The binder, a nanobody, covered a patch of helix, strand and loop on a putative DNA-binding HNH endonuclease from Perisivirus Pr, where methionine and aromatic side chains lay among charged ones. All structures and binding effects here were predicted, and none was measured.

Target: MDYDCISKLIKYSPESGKLFWVKRDDVCKSWNTRYAGKEAFTATLNGYKYGKILGKNYYAHRIAWLIMNGEFADEIDHIDGNRSNNIYNNLRSVSHQNNMKKYNYAVKQ

Starting nanobody: QVQLQESGGGLEQAGDSLRLSCAASGLTVSDYGMGWFRQAPGKEREFVAYITRLQGITYYTNSVKGRFTISRDNAKNTVYLQMNSLKPEDTAVYYCARVRGGSVYDLASRADYWGQGTQVTVSS

Co-folded model of the target and the binder:
Amino acid sequence: MDYDCISKLIKYSPESGKLFWVKRDDVCKSWNTRYAGKEAFTATLNGYKYGKILGKNYYAHRIAWLIMNGEFADEIDHIDGNRSNNIYNNLRSVSHQNNMKKYNYAVKQ
Amino acid sequence: QVQLQESGGGLEQAGDSLRLSCAASGLTVSDYGMGWFRQAPGKEREFVAYITRLQGITYYTNSVKGRFTISRDNAKNTVYLQMNSLKPEDTAVYYCARVRGGSVYDLASRADYWGQGTQVTVSS
Repeated sequence: MDYDCISKLIKYSPESGKLFWVKRDDVCKSWNTRYAGKEAFTATLNGYKYGKILGKNYYAHRIAWLIMNGEFADEIDHIDGNRSNNIYNNLRSVSHQNNMKKYNYAVKQ
Repeated sequence: QVQLQESGGGLEQAGDSLRLSCAASGLTVSDYGMGWFRQAPGKEREFVAYITRLQGITYYTNSVKGRFTISRDNAKNTVYLQMNSLKPEDTAVYYCARVRGGSVYDLASRADYWGQGTQVTVSS
């Protein structure tokens, strides 16, 4: 599931850290009445917010990252240690950080 | 060939407003994340504002929140930075770039293209 697909189903608020269901034309009206515009990913597992999109489970922070960055990260750190805090400036990709540091010091090619 | 051209920089007084433009050719601004960055003399280039491709979600560095607004006009293939309530610490060369995303702390290193920059100078 990629950015284009997920962007049609889920909206993200980087300032609140919340995900919301988007109104859909491909579902019955009762689904839109019940879910569209409502907060998604409100369940928790081990402190992480999570939910299902088209029958597949995702962590909220991975969806938030995908929406902001256009791709999934390998690993995402919650900077303040609160696994439920998905405000964008609290999210960090650790493996990408390390690669960029190494690349910046190696001024070759 | 991709080109980004910034314009609209100048000399301003503290408290003034200024709008920067970033005209794109060779890429469609709505197909990518786009960002504004700035570099003051002797400092590293820093993130200012970002807009995501599909949802148009905007995000700002803390020092410009509530004062600056990033936007784009798809018909003109142009990205804007509206800068209100300018402060002397906003003095920098401002750059437009295509951005592939990243953490807030990495956005500059995830930029694929850069414009030439436009100078903004704010006197007290």

Numbering runs sequentially along each chain, without an antibody scheme. Each candidate made swaps in the incumbent, the best nanobody so far, and was compared with it.

## Candidate 1

Leu54→Arg in CDR2 came with Gly101→Leu in CDR3. The leucine had rested on the target's Tyr3, Asp4 and Ser7, while the glycine grazed its Asn69. The candidate ranked worse and was dropped. No reliable pose emerged, leaving the cause open.

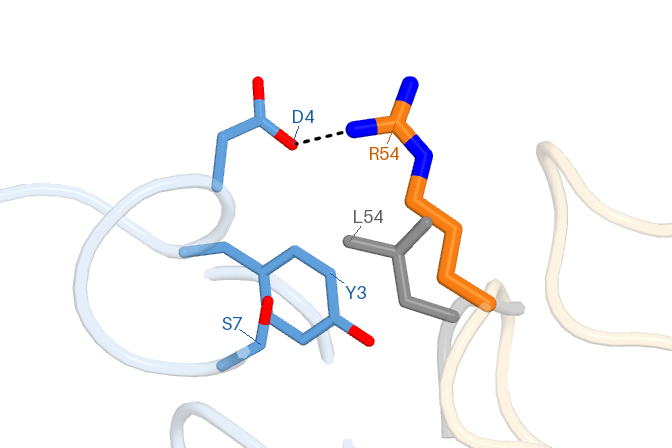
Leu54→Arg beside the target's Tyr3, Asp4 and Ser7, with the old side chain gray, the new one orange and target residues blue. Only one of the repeated predictions is pictured each time, with dashes for its possible hydrogen bonds; only those that persist from model to model count as bonds in the text.

## Candidate 2

Ser103→Ala and Asp106→Glu both lay in CDR3, where only the serine had a steady partner, the target's Trp65. The pair was computed to be strongly favorable, making a new incumbent. Ala103 and the binder's Tyr105 now leaned on the target's Arg92, while Glu106 made no lasting contact. Shedding a hydroxyl may have helped the loop settle, though neither swap was tested alone.

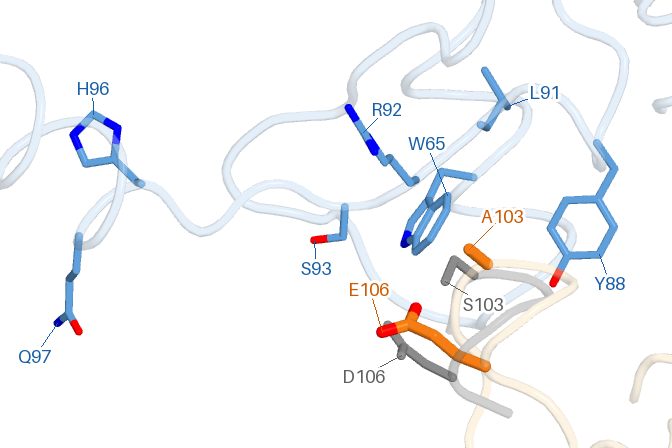
Ser103→Ala and Asp106→Glu, with target residues including Trp65 and Arg92.

## Candidate 3

Asp31→Ser changed a CDR1 residue without steady contacts, and Thr52→Ser trimmed one lying against the target's Met68. The candidate ranked about level, so the incumbent stayed. Ser52 still reached Met68, suggesting that threonine's methyl group was dispensable, although the binder's Arg53 lost its salt bridge to the target's Asp4.

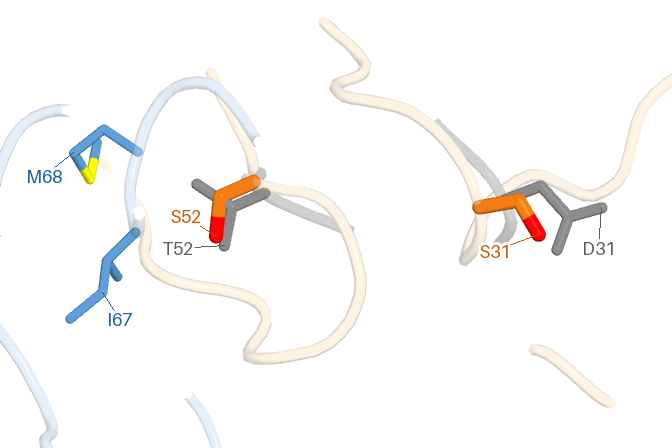
Thr52→Ser and Asp31→Ser, with the target's Ile67 and Met68.

## Candidate 4

Leu54→His replaced a contact with the target's Tyr3 and Asp4, and Tyr59→Phe altered a ring lying on its Pro14, Glu15 and Tyr88. A weaker binder was expected. Phe59 kept those partners and added Asn89, but His54 only touched Tyr3, without the backbone hydrogen bond. The Arg53 salt bridge also vanished, so disturbance at this edge was a plausible cost.

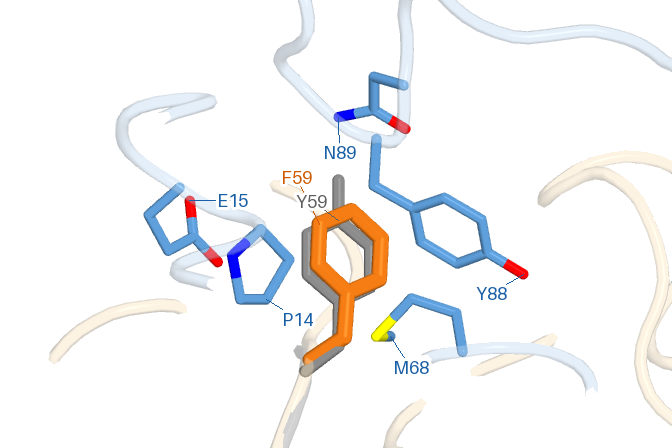
Tyr59→Phe among the target's Pro14, Glu15, Met68, Tyr88 and Asn89.

## Candidate 5

Here the swaps were Thr52→Val, Gly102→Arg and Val104→Lys. Threonine had touched the target's Met68, glycine's backbone had hydrogen-bonded to its Asn69 and Tyr88, and valine had met its Tyr88 and Asn89. The combination ranked far worse. In a shifted pose, Arg102 formed salt bridges to the target's Glu71 and Asp74, and Lys104 gained hydrogen bonds. These apparently could not repay the loss of the glycine's close backbone fit.

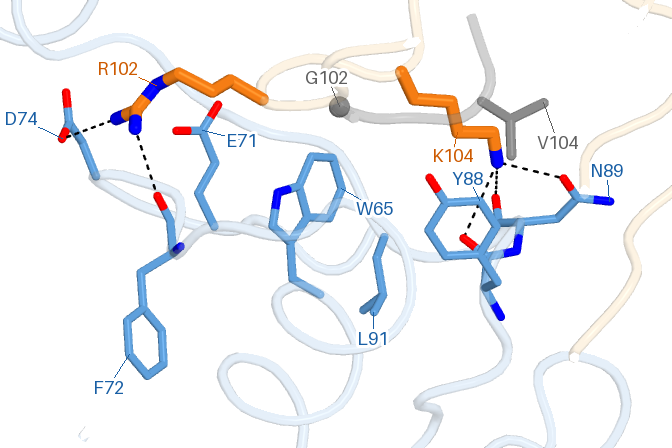
Gly102→Arg and Val104→Lys near the target's Glu71, Asp74, Tyr88 and Asn89, with the old binder overlaid on the new pose.

## Candidate 6

Arg53→Asp reversed a charge that had lain on the target's Tyr3 and paired with its Asp4, while Gly102→Gln changed the glycine bonded to its Asn69 and Tyr88. This was computed to be highly unfavorable. The nanobody docked differently, with Asp53 disengaged and Gln102 at the target's Ile67 and Met68. Repulsion from Asp4 and crowding at binder position 102 were both plausible.

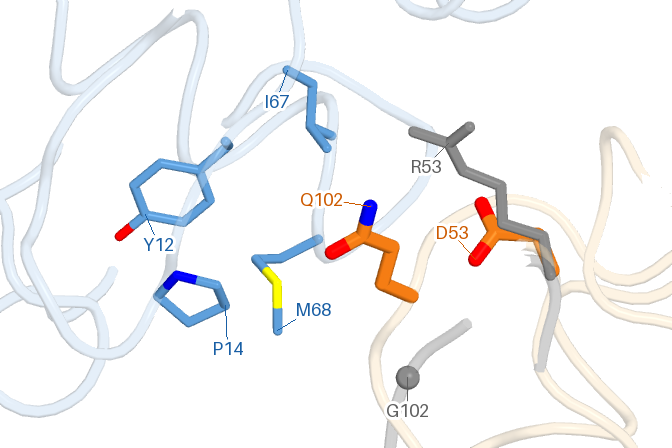
Gly102→Gln and Arg53→Asp, with the target's Tyr12, Pro14, Ile67 and Met68 and the old binder overlaid on the new pose.

## Candidate 7

Arg53→Met removed the charge facing the target's Asp4, and Tyr59→Leu removed the ring on its Pro14, Glu15 and Tyr88. The candidate ranked worse. Met53 touched the target's Tyr3 and Gly70 but could form no salt bridge. Leu59 traded Glu15 for Met68, and the binder's Tyr50 stopped packing there, so either swap could have been responsible.

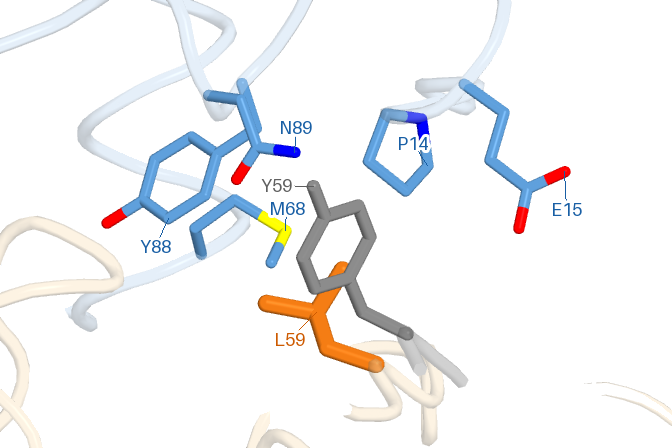
Tyr59→Leu among the target's Pro14, Glu15, Met68, Tyr88 and Asn89.

## Candidate 8

Thr52→Ser returned, joined by Leu54→Gly and Leu107→Trp. The old residues had touched, respectively, the target's Met68, its Tyr3 and Asp4, and, faintly, its Tyr88. Expected to be a stronger binder, this became the incumbent. Ser52 and Gly54 made only glancing contacts, whereas Trp107 lay across Met68 and Tyr88. Covering that nonpolar patch with a broad ring probably helped, though glycine might also have eased the CDR2 turn.

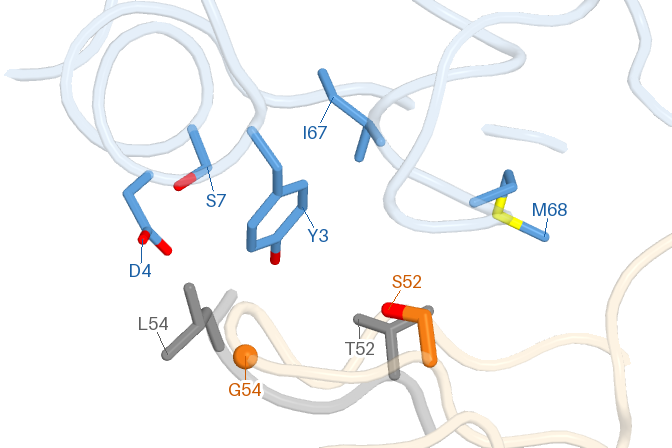
Leu54→Gly and Thr52→Ser, with the target's Tyr3, Asp4, Ser7, Ile67 and Met68.

## Candidate 9

Arg53→Glu changed the residue contacting the target's Tyr3, Asp4 and Gly70, and Tyr105→Thr shortened one resting on its Arg92. The swaps were computed to be unfavorable. Glu53 found a salt bridge with the target's Lys102 in place of Asp4, and Thr105 had no steady partner. The new pairing seemingly did not cover those losses.

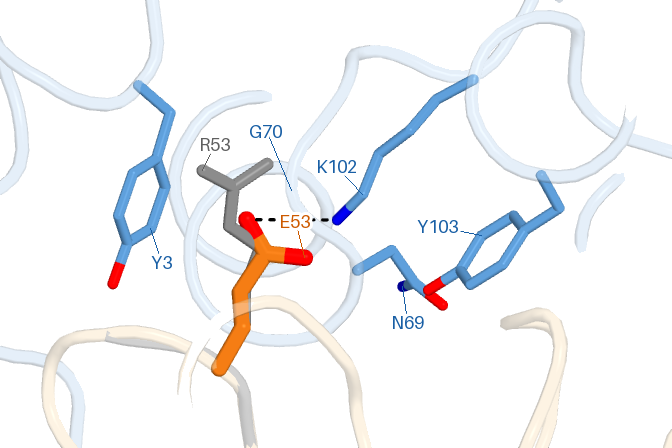
Arg53→Glu near the target's Tyr3, Gly70 and Lys102, with the old binder overlaid on the new pose.

## Candidate 10

Tyr50→Leu, Tyr59→Asp and Gly101→Arg came together. Tyr50 had lain on the target's Met68 and hydrogen-bonded to its backbone, Tyr59 had covered the target's Pro14 and Glu15, and Gly101 had brushed its Asn69. A much weaker binder was expected. With no trustworthy pose, the lost rings and an acid placed near Glu15 were only suspects.

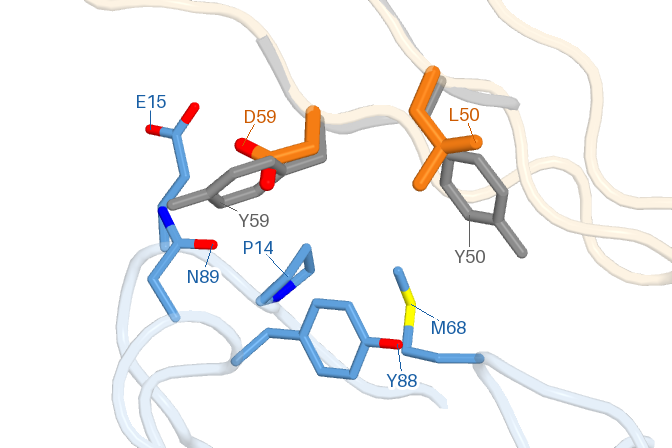
Tyr59→Asp and Tyr50→Leu, with target residues including Pro14, Glu15 and Met68.

## Candidate 11

Gly101→Val and Gly102→Lys added side chains where the first glycine had skimmed the target's Asn69 and the second had bonded to its Asn69 and Tyr88. The result ranked far worse. The pose moved, and Val101 reached the target's Trp65 and Glu71 while Lys102 held nothing steadily. Every replacement of Gly102 had accompanied an altered pose, suggesting little room there.

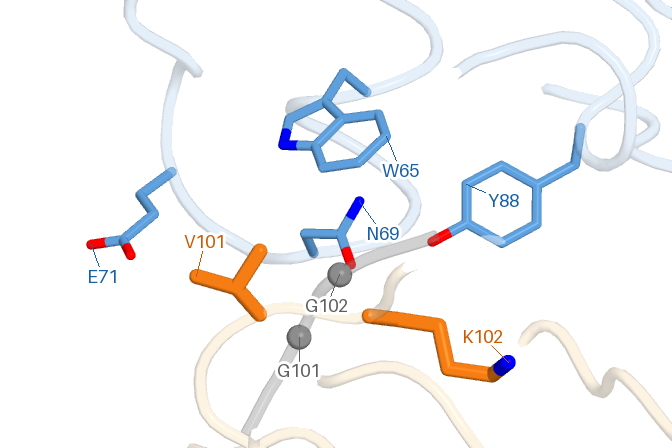
Gly102→Lys and Gly101→Val beside the target's Trp65, Asn69, Glu71 and Tyr88.

## Candidate 12

Tyr50→Ser and Tyr105→Asn put small polar groups in place of rings on the target's Met68 and Arg92, respectively. The change was computed to be strongly unfavorable. Neither new residue kept a stable contact, presumably because both were too short to reach.

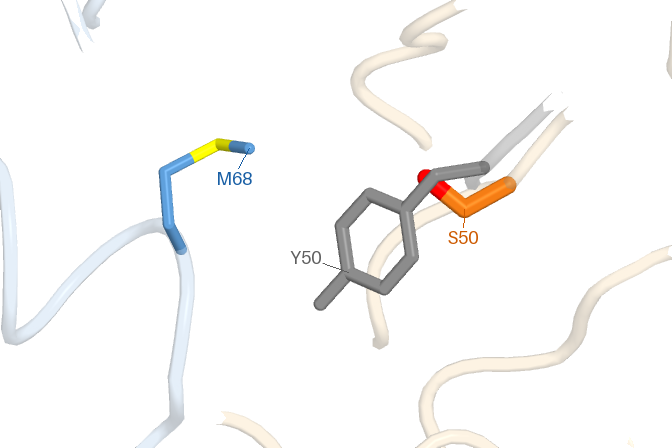
Tyr50→Ser beside the target's Met68.

## Candidate 13

Ser52→Met enlarged a residue grazing the target's Ile67 and Met68, and Val104→Tyr enlarged one against its Tyr88. The candidate ranked far below the incumbent. No dependable pose was found, so overcrowding remained a guess.

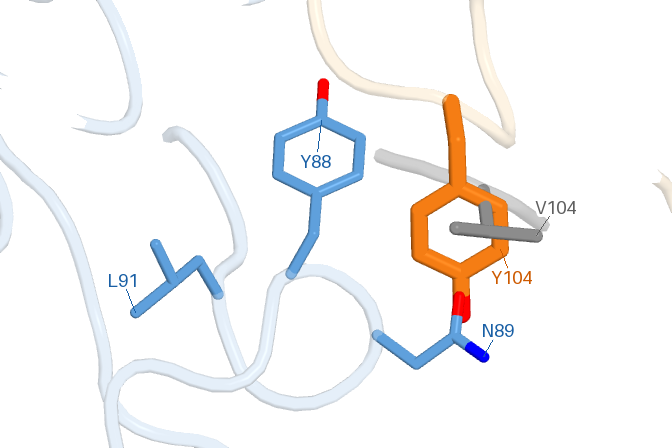
Val104→Tyr near the target's Tyr88, Asn89 and Leu91.

## Candidate 14

Gly54→Met was combined with Ser109→Gly and Arg110→Leu. The glycine had just reached the target's Tyr3, and the other two had no steady partners. This was expected to be a weaker binder. Met54 settled on Tyr3 while the other new residues stayed unengaged, so the contacts offered little explanation.

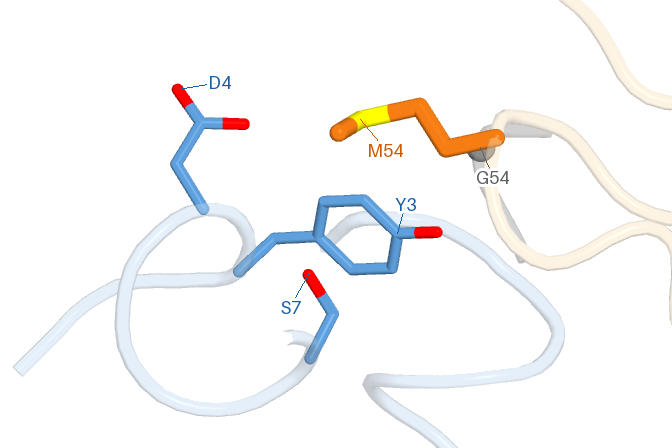
Gly54→Met beside the target's Tyr3, Asp4 and Ser7.

## Candidate 15

Ile57→Val shortened a residue on the target's Lys11, Pro14 and Met68, and Gly101→Gln extended one barely reaching its Asn69. The candidate ranked better and became the incumbent. Val57 kept Pro14 and Met68, while Gln101 lay against Asn69 and hydrogen-bonded to the target's Trp65 and Glu71. An amide can both donate and accept hydrogen bonds, unlike the leucine, arginine and valine side chains tried there, which may explain its fit. The two swaps were not separated, however.

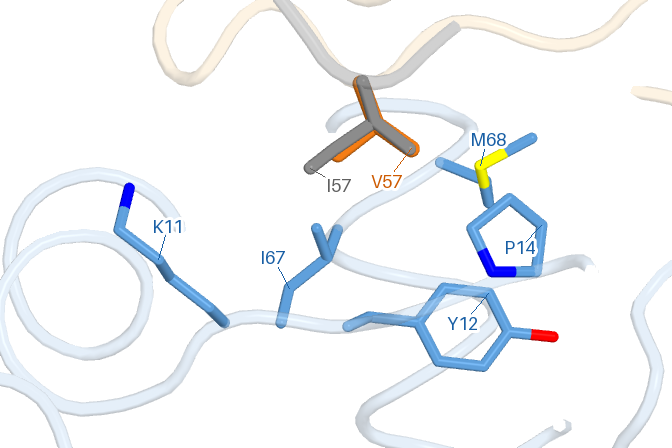
Ile57→Val among the target's Lys11, Tyr12, Pro14, Ile67 and Met68.

## Candidate 16

Tyr50→His and Ser52→Trp changed two residues resting on the target's Met68, the tyrosine also bonding to its backbone. They were computed to be very unfavorable, and the incumbent stayed. No credible pose resulted, but histidine's shorter reach and tryptophan's bulk were possible causes.

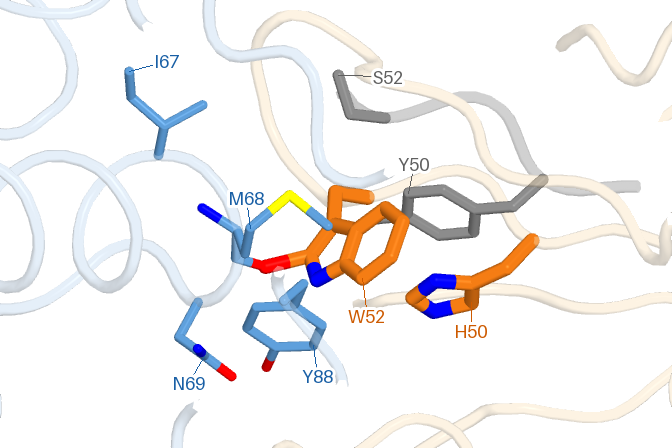
Ser52→Trp and Tyr50→His, with the target's Ile67, Met68, Asn69 and Tyr88.

## The final design and what the target favored

Candidate 15 was the overall best, with a confidently predicted interface, and it ranked far better than the start. It carried Thr52→Ser, Leu54→Gly, Ile57→Val, Gly101→Gln, Ser103→Ala, Asp106→Glu and Leu107→Trp.

Final nanobody: QVQLQESGGGLEQAGDSLRLSCAASGLTVSDYGMGWFRQAPGKEREFVAYISRGQGVTYYTNSVKGRFTISRDNAKNTVYLQMNSLKPEDTAVYYCARVRQGAVYEWASRADYWGQGTQVTVSS

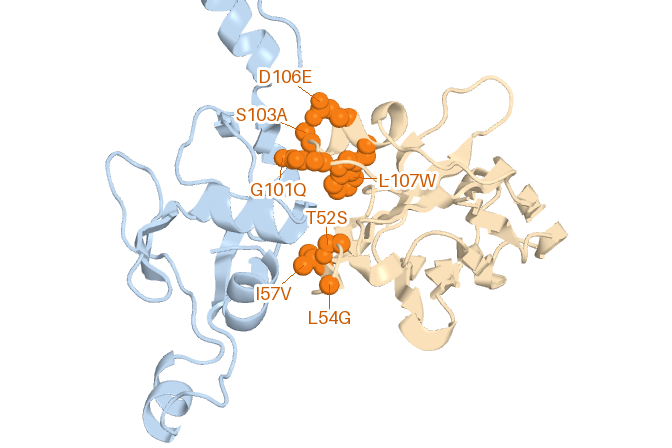
The whole final complex, with the target pale blue, the binder pale orange and side chains that differ from the start as orange spheres.

Because swaps came in groups, each preference was an inference. The predictions favored surrounding the target's Met68 with the binder's Tyr50, a small residue at 52, Val57 and Trp107, which also shared the target's Tyr88 with Val104. In CDR3, they favored Gln101 bonding to the target's Trp65 and Glu71, Gly102 approaching its Asn69 and Tyr88, and Ala103 and Tyr105 lying against its Arg92. Toward the edges, they favored Arg53 facing the target's Asp4, glycine at 54 and Tyr59 over the target's Pro14. The binder's Gln55 and Lys65, never varied, held the target's N-terminal backbone and Glu15, respectively.

The predictions argued against replacing the binder's Tyr50 or Tyr105, putting bulk at 52 or 104, removing the positive charge at 53, or adding a long side chain at 102, even one that made new salt bridges.